# Substitutions in a nanobody against a peptidase C39-like protein

The target is a peptidase C39-like domain-containing protein from Pseudomonadaceae.

Target sequence: MQALPVSNAAAALDYLGQTVVMELRWAAESTSTWGIYHVLGLVVPMAGVYESGHFLVMDAVNGGDFPDEIFWDTIRTLLPLNPHD

Starting nanobody, numbered sequentially rather than by an antibody scheme: EVQLVESGGRLVRTGGSLRLSCAASGSISSIYAMGWFRQAPGKEREVVALIVTSTGSTWHADFVKGRFTISRDNAKNTVYLQMNSLKPEDTAVYYCAAWDSRIRDFYWGQGTQVTVSS

Predicted structure:
Amino acid sequence: MQALPVSNAAAALDYLGQTVVMELRWAAESTSTWGIYHVLGLVVPMAGVYESGHFLVMDAVNGGDFPDEIFWDTIRTLLPLNPHD
Amino acid sequence: EVQLVESGGRLVRTGGSLRLSCAASGSISSIYAMGWFRQAPGKEREVVALIVTSTGSTWHADFVKGRFTISRDNAKNTVYLQMNSLKPEDTAVYYCAAWDSRIRDFYWGQGTQVTVSS
């Protein structure tokens, strides 16, 4: 059984400050959406209060004025892009 | 409104090499990434390699690192997948894919069959 790419804060820290390609699929959906995001931050779950953590991201193509939230349990594929100078 | 035309898939021996190409045409100004997926019979389609058109940033799956290389010719809107040290487990239909920012999803080519014989 394949684990989700991010299931805890320690795994999430590896992506901070990176540009990533994500496949997102919500539990009620049979199809995925794909996007490219800059990972700006993360919000950790709090045991007994919130069960899910999320990234704070900026859409790499059409970023707005404010970051979006992407919950870790919606991420099926997470591909960190190589830095390019 | 994006058309992707793959070529290069064929039968090769284990240890051999192959180069796939994919030309994009149509309404391509909003294509932000291109790359290759593959699908073996009875398996889900999996991402092999991607390249971001604006930056040239790339990603390769761990199962192909050191063996496959994605590249792009910006003047021709063409991406390539150089496949070296081929193994029987690389046998699949390989699909060119282009991510379009307007629809926030991939357009797909028709696929090209790669078969690696032992």

All structures and binding effects described here are computed, not measured.

## Variant 1: isoleucine in place of Tyr32

The binder's Tyr32, in CDR1, rests against target Val61. With isoleucine in its place, predicted binding is greatly weakened relative to the starting design, which remains the incumbent, the best design so far. The variant has no reliable pose, so contacts cannot explain the loss. In these surroundings, the shorter side chain may leave a gap.

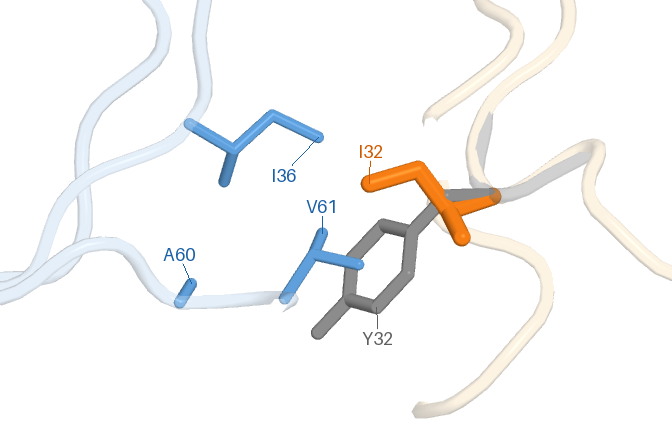
Isoleucine (orange) in place of Tyr32 (gray), overlaid on the incumbent's pose, with target Ile36, Ala60 and Val61 (blue). The close-ups each come from a single predicted structure, whose polar contacts are dashed; the text follows the consensus of the predictions, so the two can differ.

## Variant 2: lysine in place of Arg104

Arg104, in CDR3, forms a hydrogen bond with target Tyr37 and a salt bridge with target Asp59. Versus the incumbent, the lysine variant is predicted to bind more weakly, and arginine stays. The variant's placement is uncertain. Lysine keeps the positive charge, so this design may depend on the broader hydrogen bonding of arginine's guanidinium group.

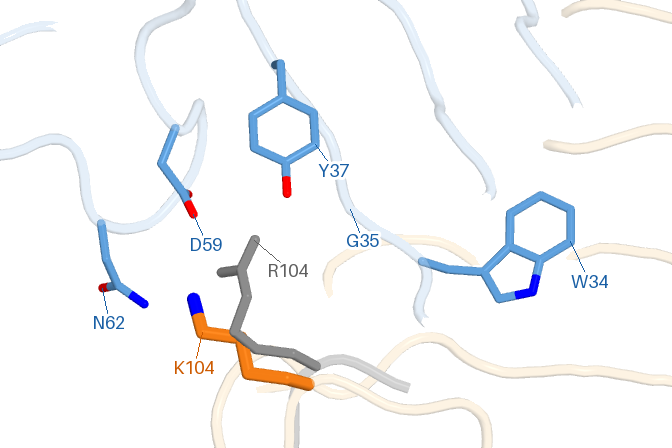
Lysine in place of Arg104, overlaid on the incumbent's pose near target Trp34, Tyr37 and Asp59.

## Variant 3: serine in place of Thr55

Thr55, in CDR2, hydrogen-bonds through its backbone to target His84. If serine is substituted, the binder is expected to bind about equally well. Serine holds no consistent contact with the target, which suggests that this bond contributes little. Threonine stays.

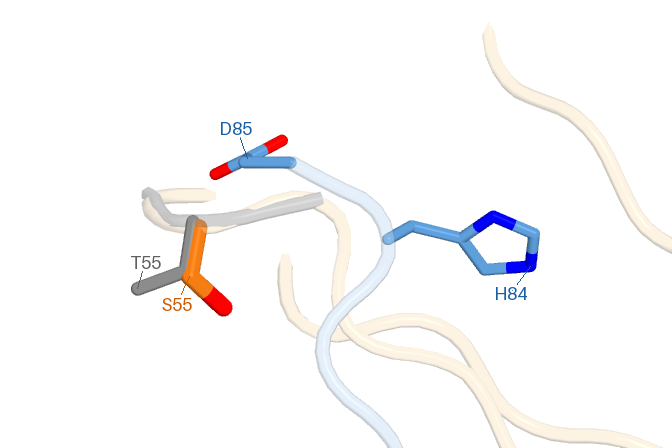
Serine in place of Thr55, beside target His84 and Asp85.

## Variant 4: phenylalanine in place of Tyr32

Phenylalanine removes only the hydroxyl from the binder's Tyr32, which lies against target Val61. Following this substitution, the modelled complex is less stable, and tyrosine stays. No dependable pose emerges, but a ring alone seems insufficient in this background.

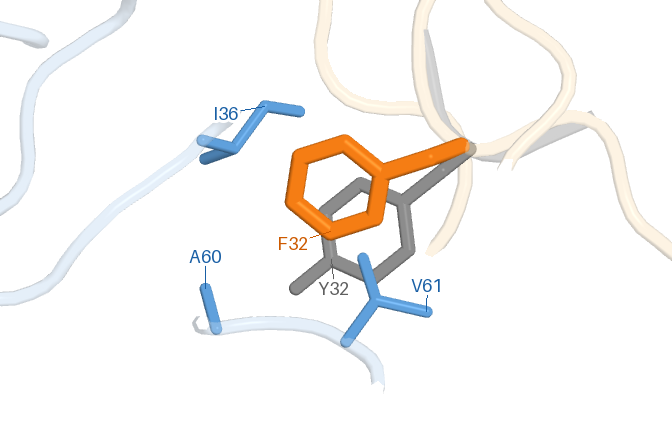
Phenylalanine in place of Tyr32, overlaid on the incumbent's pose near target Ile36, Ala60 and Val61.

## Variant 5: valine in place of Tyr32

Valine puts a small, branched side chain where the binder's Tyr32 meets target Val61. The prediction for this variant is that it binds worse, so the incumbent stands. Its contacts cannot be assigned with confidence, and lost packing is only a possible reason.

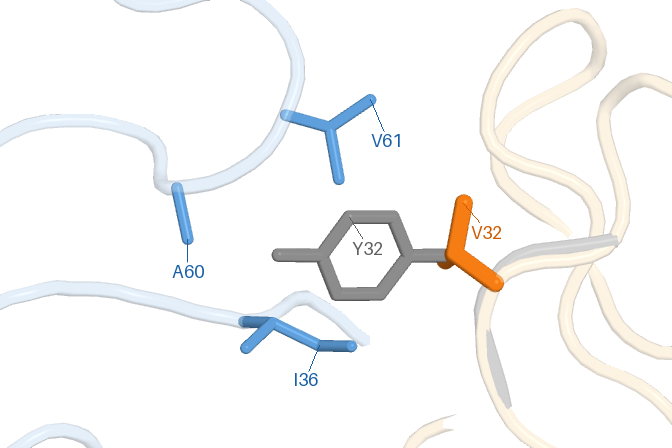
Valine in place of Tyr32, overlaid on the incumbent's pose near target Ile36, Ala60 and Val61.

## Variant 6: leucine in place of Trp99

Trp99, in CDR3, lies against target Trp34, Gly35, Ile36 and Val61 and hydrogen-bonds to the Trp34 backbone. The leucine variant, set against the incumbent, is a stronger predicted binder and becomes the new incumbent.

Leu99 keeps only the packing against target Trp34. Elsewhere, binder Val52 gains contact with target Ile36 and binder Arg104 with target Thr33, while binder Phe37 loses its contact with Trp34. The bulky indole may have kept its neighbours from settling onto the target. A residue that touches more does not necessarily fit better.

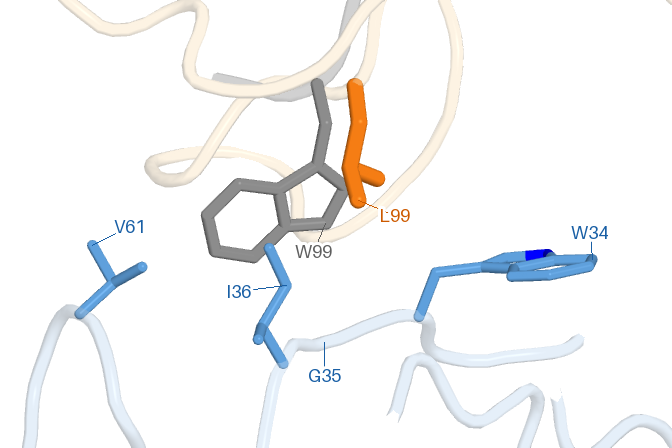
Leucine in place of Trp99, with target Trp34, Gly35, Ile36 and Val61.

## Variant 7: isoleucine in place of Leu50

Leu50, in CDR2, sits against target Val21. With isoleucine there, computed binding is essentially unchanged, and leucine stays. Isoleucine only grazes target Val21 and Leu79, and a hydrogen bond between binder Glu44 and target Gln2 disappears. Either hydrophobic isomer appears adequate.

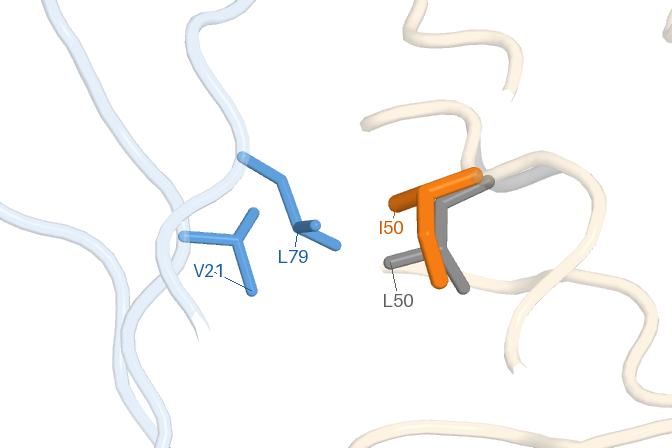
Isoleucine in place of Leu50, with target Val21 and Leu79.

## Variant 8: threonine in place of Leu99

The binder's Leu99 leans on target Trp34. Compared with the incumbent, the threonine variant is predicted to bind far more weakly and is set aside. There is no trustworthy pose to inspect. Threonine is shorter and partly polar, so it probably covers the target's indole poorly.

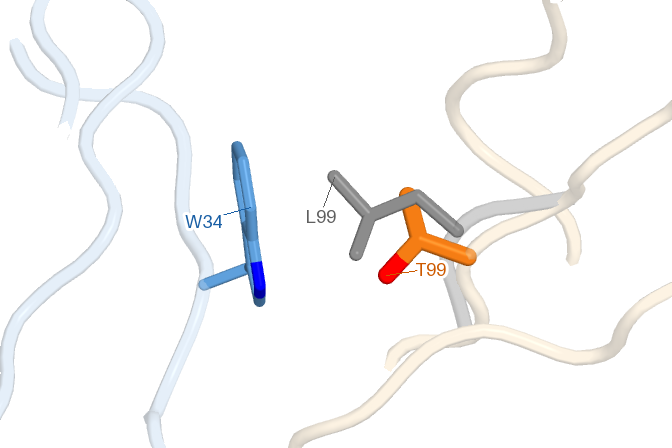
Threonine in place of Leu99, overlaid on the incumbent's pose near target Trp34.

## Variant 9: asparagine in place of Ser101

Ser101, in CDR3, only brushes target Val61 and Asn62. If asparagine takes its place, the binder is expected to bind better, and this substitution is carried forward.

Asn101 packs against target Val61 and hydrogen-bonds to Asn62. Its longer side chain and terminal amide likely reach a loop that serine scarcely can. The bond from binder Glu44 to target Gln2 is lost here too, so it seems dispensable.

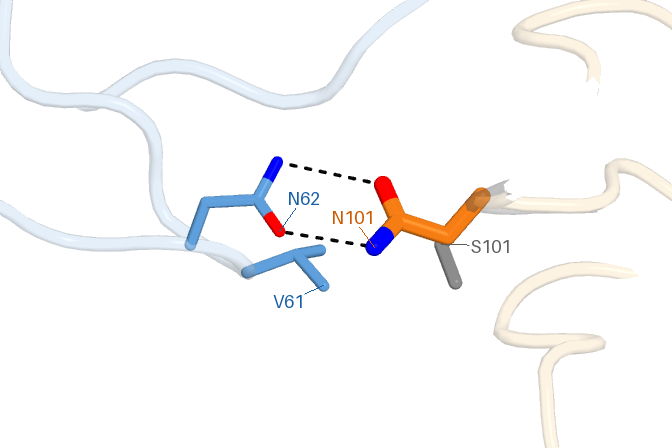
Asparagine in place of Ser101, with target Val61 and Asn62.

## Variant 10: alanine in place of Asn101

Alanine removes the amide from binder Asn101, which touches target Val61 and bonds to Asn62. Following this substitution, the complex is predicted to be less stable, so asparagine stays. Like serine, alanine makes only glancing contact with both residues, supporting the inference that reach and hydrogen bonding matter here.

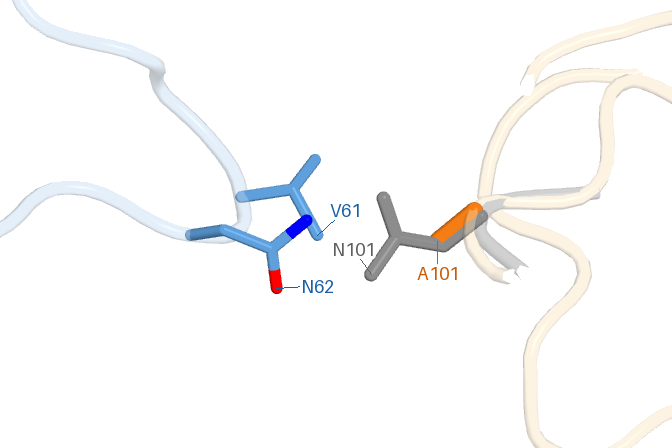
Alanine in place of Asn101, with target Val61 and Asn62.

## Variant 11: phenylalanine in place of Leu99

Phenylalanine puts an aromatic ring where binder Leu99 meets target Trp34. The computed verdict is that this variant binds far worse, and leucine stays. Its pose is unresolved. With tryptophan, threonine and phenylalanine all ranking below leucine, the site appears to prefer a medium-sized aliphatic side chain.

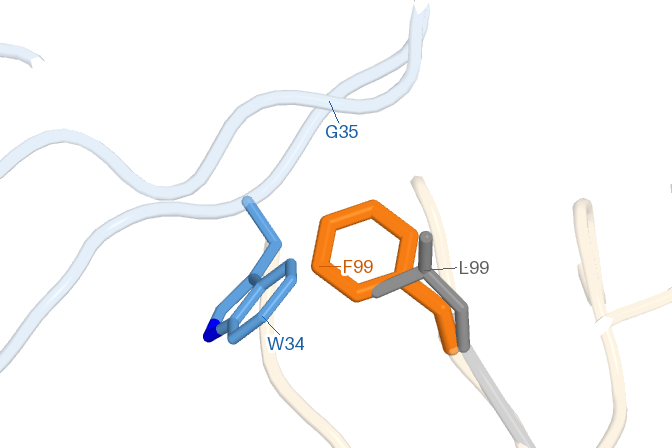
Phenylalanine in place of Leu99, overlaid on the incumbent's pose near target Trp34 and Gly35.

## Variant 12: alanine in place of Ser57

Ser57, in CDR2, rests on target Leu81. The alanine variant, set against the incumbent, is a roughly equivalent predicted binder and is not kept. Alanine merely skims the target's tail from Leu81 to Asp85, so the hydroxyl seems to add little.

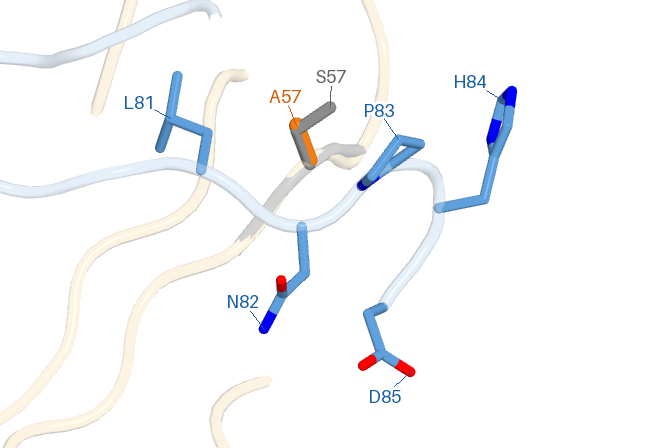
Alanine in place of Ser57, along target Leu81 to Asp85.

## Variant 13: asparagine in place of Gly56

Gly56, in CDR2, hardly reaches target His84. With asparagine there, predicted binding is about unchanged, and glycine stays. Asn56 does lie against His84, but contact with a possibly mobile chain end may be worth little.

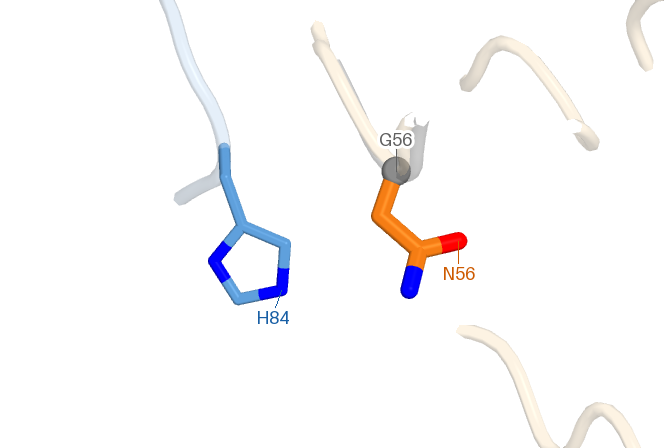
Asparagine in place of Gly56, beside target His84.

## Variant 14: isoleucine in place of Tyr32

The incumbent now carries Leu99 and Asn101, and its Tyr32 contacts both Ile36 and Val61 of the target. Versus this incumbent, the isoleucine variant is predicted to bind more tightly, and it takes over.

Ile32 touches the same two residues, so the contacts alone do not explain the gain. The same substitution was strongly unfavorable in the starting design. Perhaps the altered CDR3 lets a compact aliphatic group nest against this hydrophobic pair, although no variant separates the roles of Leu99 and Asn101 in the reversal.

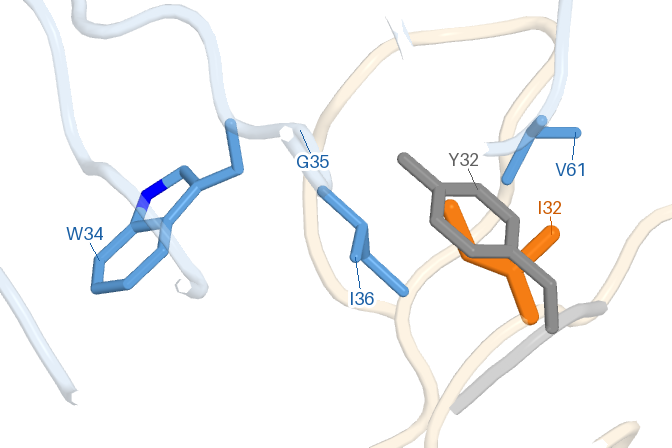
Isoleucine in place of Tyr32, with target Trp34, Gly35, Ile36 and Val61.

## Variant 15: valine in place of Thr58

Thr58, in CDR2, shares a backbone-to-backbone hydrogen bond with target Asn82. If valine is substituted, the binder is expected to bind about as well. The bond persists, presumably because it needs no side-chain atoms and valine has much the same shape. Threonine stays.

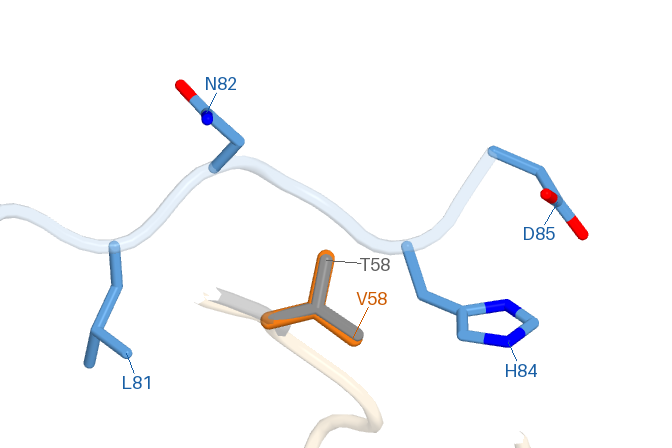
Valine in place of Thr58, with target Leu81, Asn82, His84 and Asp85.

## Variant 16: alanine in place of Ser57

In the present incumbent, Ser57 touches target Leu81 and also hydrogen-bonds to the backbone of target Asn82. Following the change to alanine, the modelled complex is about equally stable, and serine stays. Alanine keeps the packing but loses the bond, which may do little more than replace a bond to water.

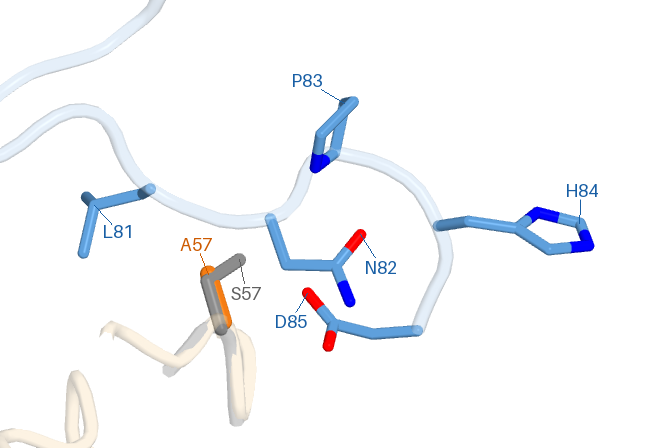
Alanine in place of Ser57, beside target Leu81 to Asp85.

## Variant 17: tyrosine in place of Trp59

Trp59, in CDR2, covers target Leu79 and Pro80. The prediction for the tyrosine variant is that it binds about the same. Tyrosine covers both residues too, suggesting that either aromatic face suits this nonpolar patch. Tryptophan stays.

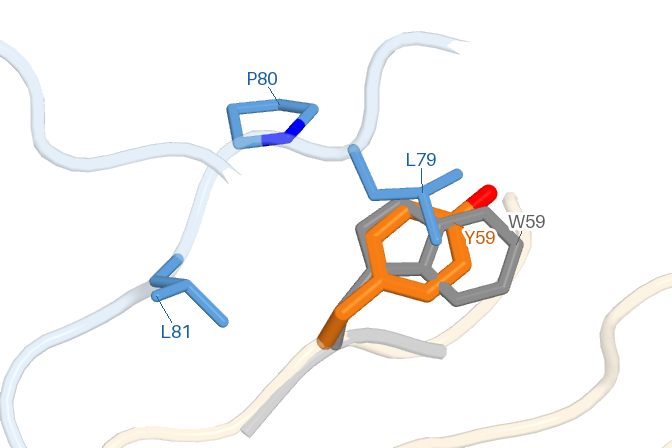
Tyrosine in place of Trp59, with target Leu79, Pro80 and Leu81.

## Variant 18: lysine in place of Arg104

The binder's Arg104 now lies against target Thr33, pairs backbone to backbone with Trp34 and forms a salt bridge with Asp59. Set against the incumbent, the lysine variant is predicted to be a comparable binder, and arginine stays.

Lysine preserves the packing and backbone bond but not the salt bridge. Those retained contacts were absent from the starting design, which may explain why the same substitution was costly there.

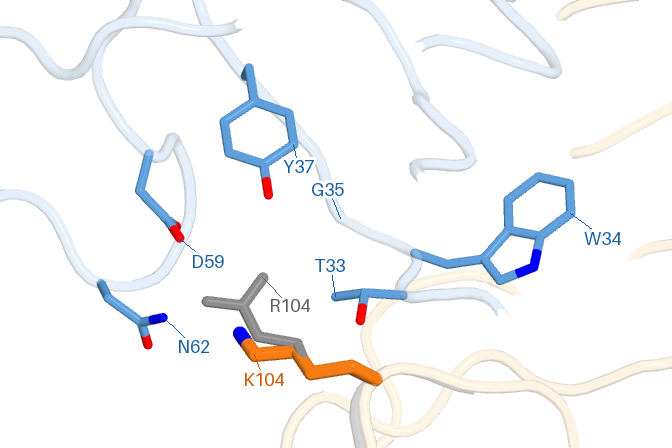
Lysine in place of Arg104, with target Thr33, Trp34, Tyr37 and Asp59.

## Variant 19: serine in place of Thr55

The backbone of binder Thr55 still hydrogen-bonds to target His84. With serine there, computed binding is again about unchanged, and threonine stays. Serine makes only faint contact with His84, another sign that this bond matters little.

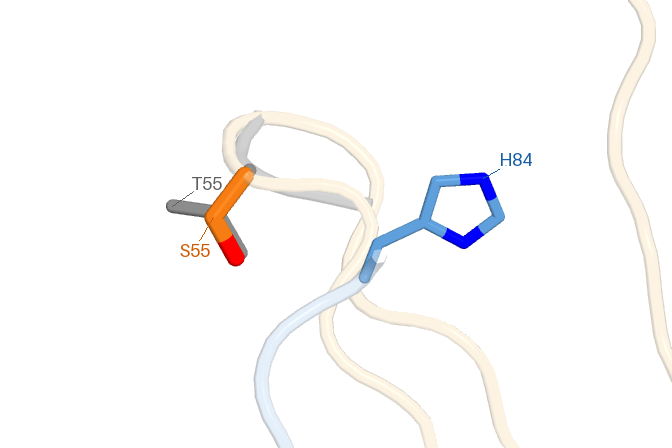
Serine in place of Thr55, beside target His84.

## The final design

The best design overall is variant 14, with isoleucine in place of Tyr32, leucine in place of Trp99 and asparagine in place of Ser101. It is predicted to bind far better than the start, and its interface is modelled with confidence.

Final sequence: EVQLVESGGRLVRTGGSLRLSCAASGSISSIIAMGWFRQAPGKEREVVALIVTSTGSTWHADFVKGRFTISRDNAKNTVYLQMNSLKPEDTAVYYCAALDNRIRDFYWGQGTQVTVSS

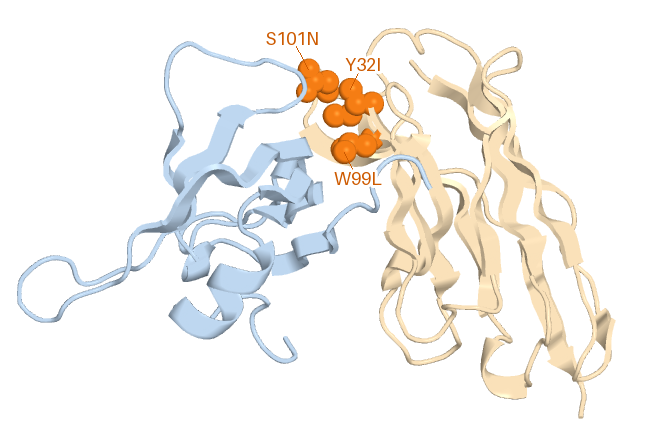
The final complex, with the target pale blue, the binder pale orange and the substituted side chains Ile32, Leu99 and Asn101 as orange spheres.

## What this target wants from a binder

The predictions respond most to how CDR1 and CDR3 meet the target's Thr33 to Ile36 strand and its loop at Val61 and Asn62. They favor leucine at binder position 99, which joins binder Phe106 against target Trp34, and asparagine at 101, long and polar enough to bond to target Asn62. With both present, they favor isoleucine at 32 against target Ile36 and Val61. Arginine is the safer choice at binder position 104, although lysine matches it in the final background.

The rest of the modelled interface lies mostly in CDR2, which tolerates every substitution tried. Hydrophobic binder residues Leu50, Val52 and Trp59, with framework Val47, cover target Val21, Ile36 and Leu79 to Leu81. Binder positions 55 to 58 follow the target's tail, where side-chain identity appears to matter little.

The predictions disfavor aromatic rings or threonine at binder position 99, and short side chains at 101. They also disfavor replacing Tyr32 or Arg104 in the otherwise unchanged starting design, so a substitution is best judged in the sequence that will carry it.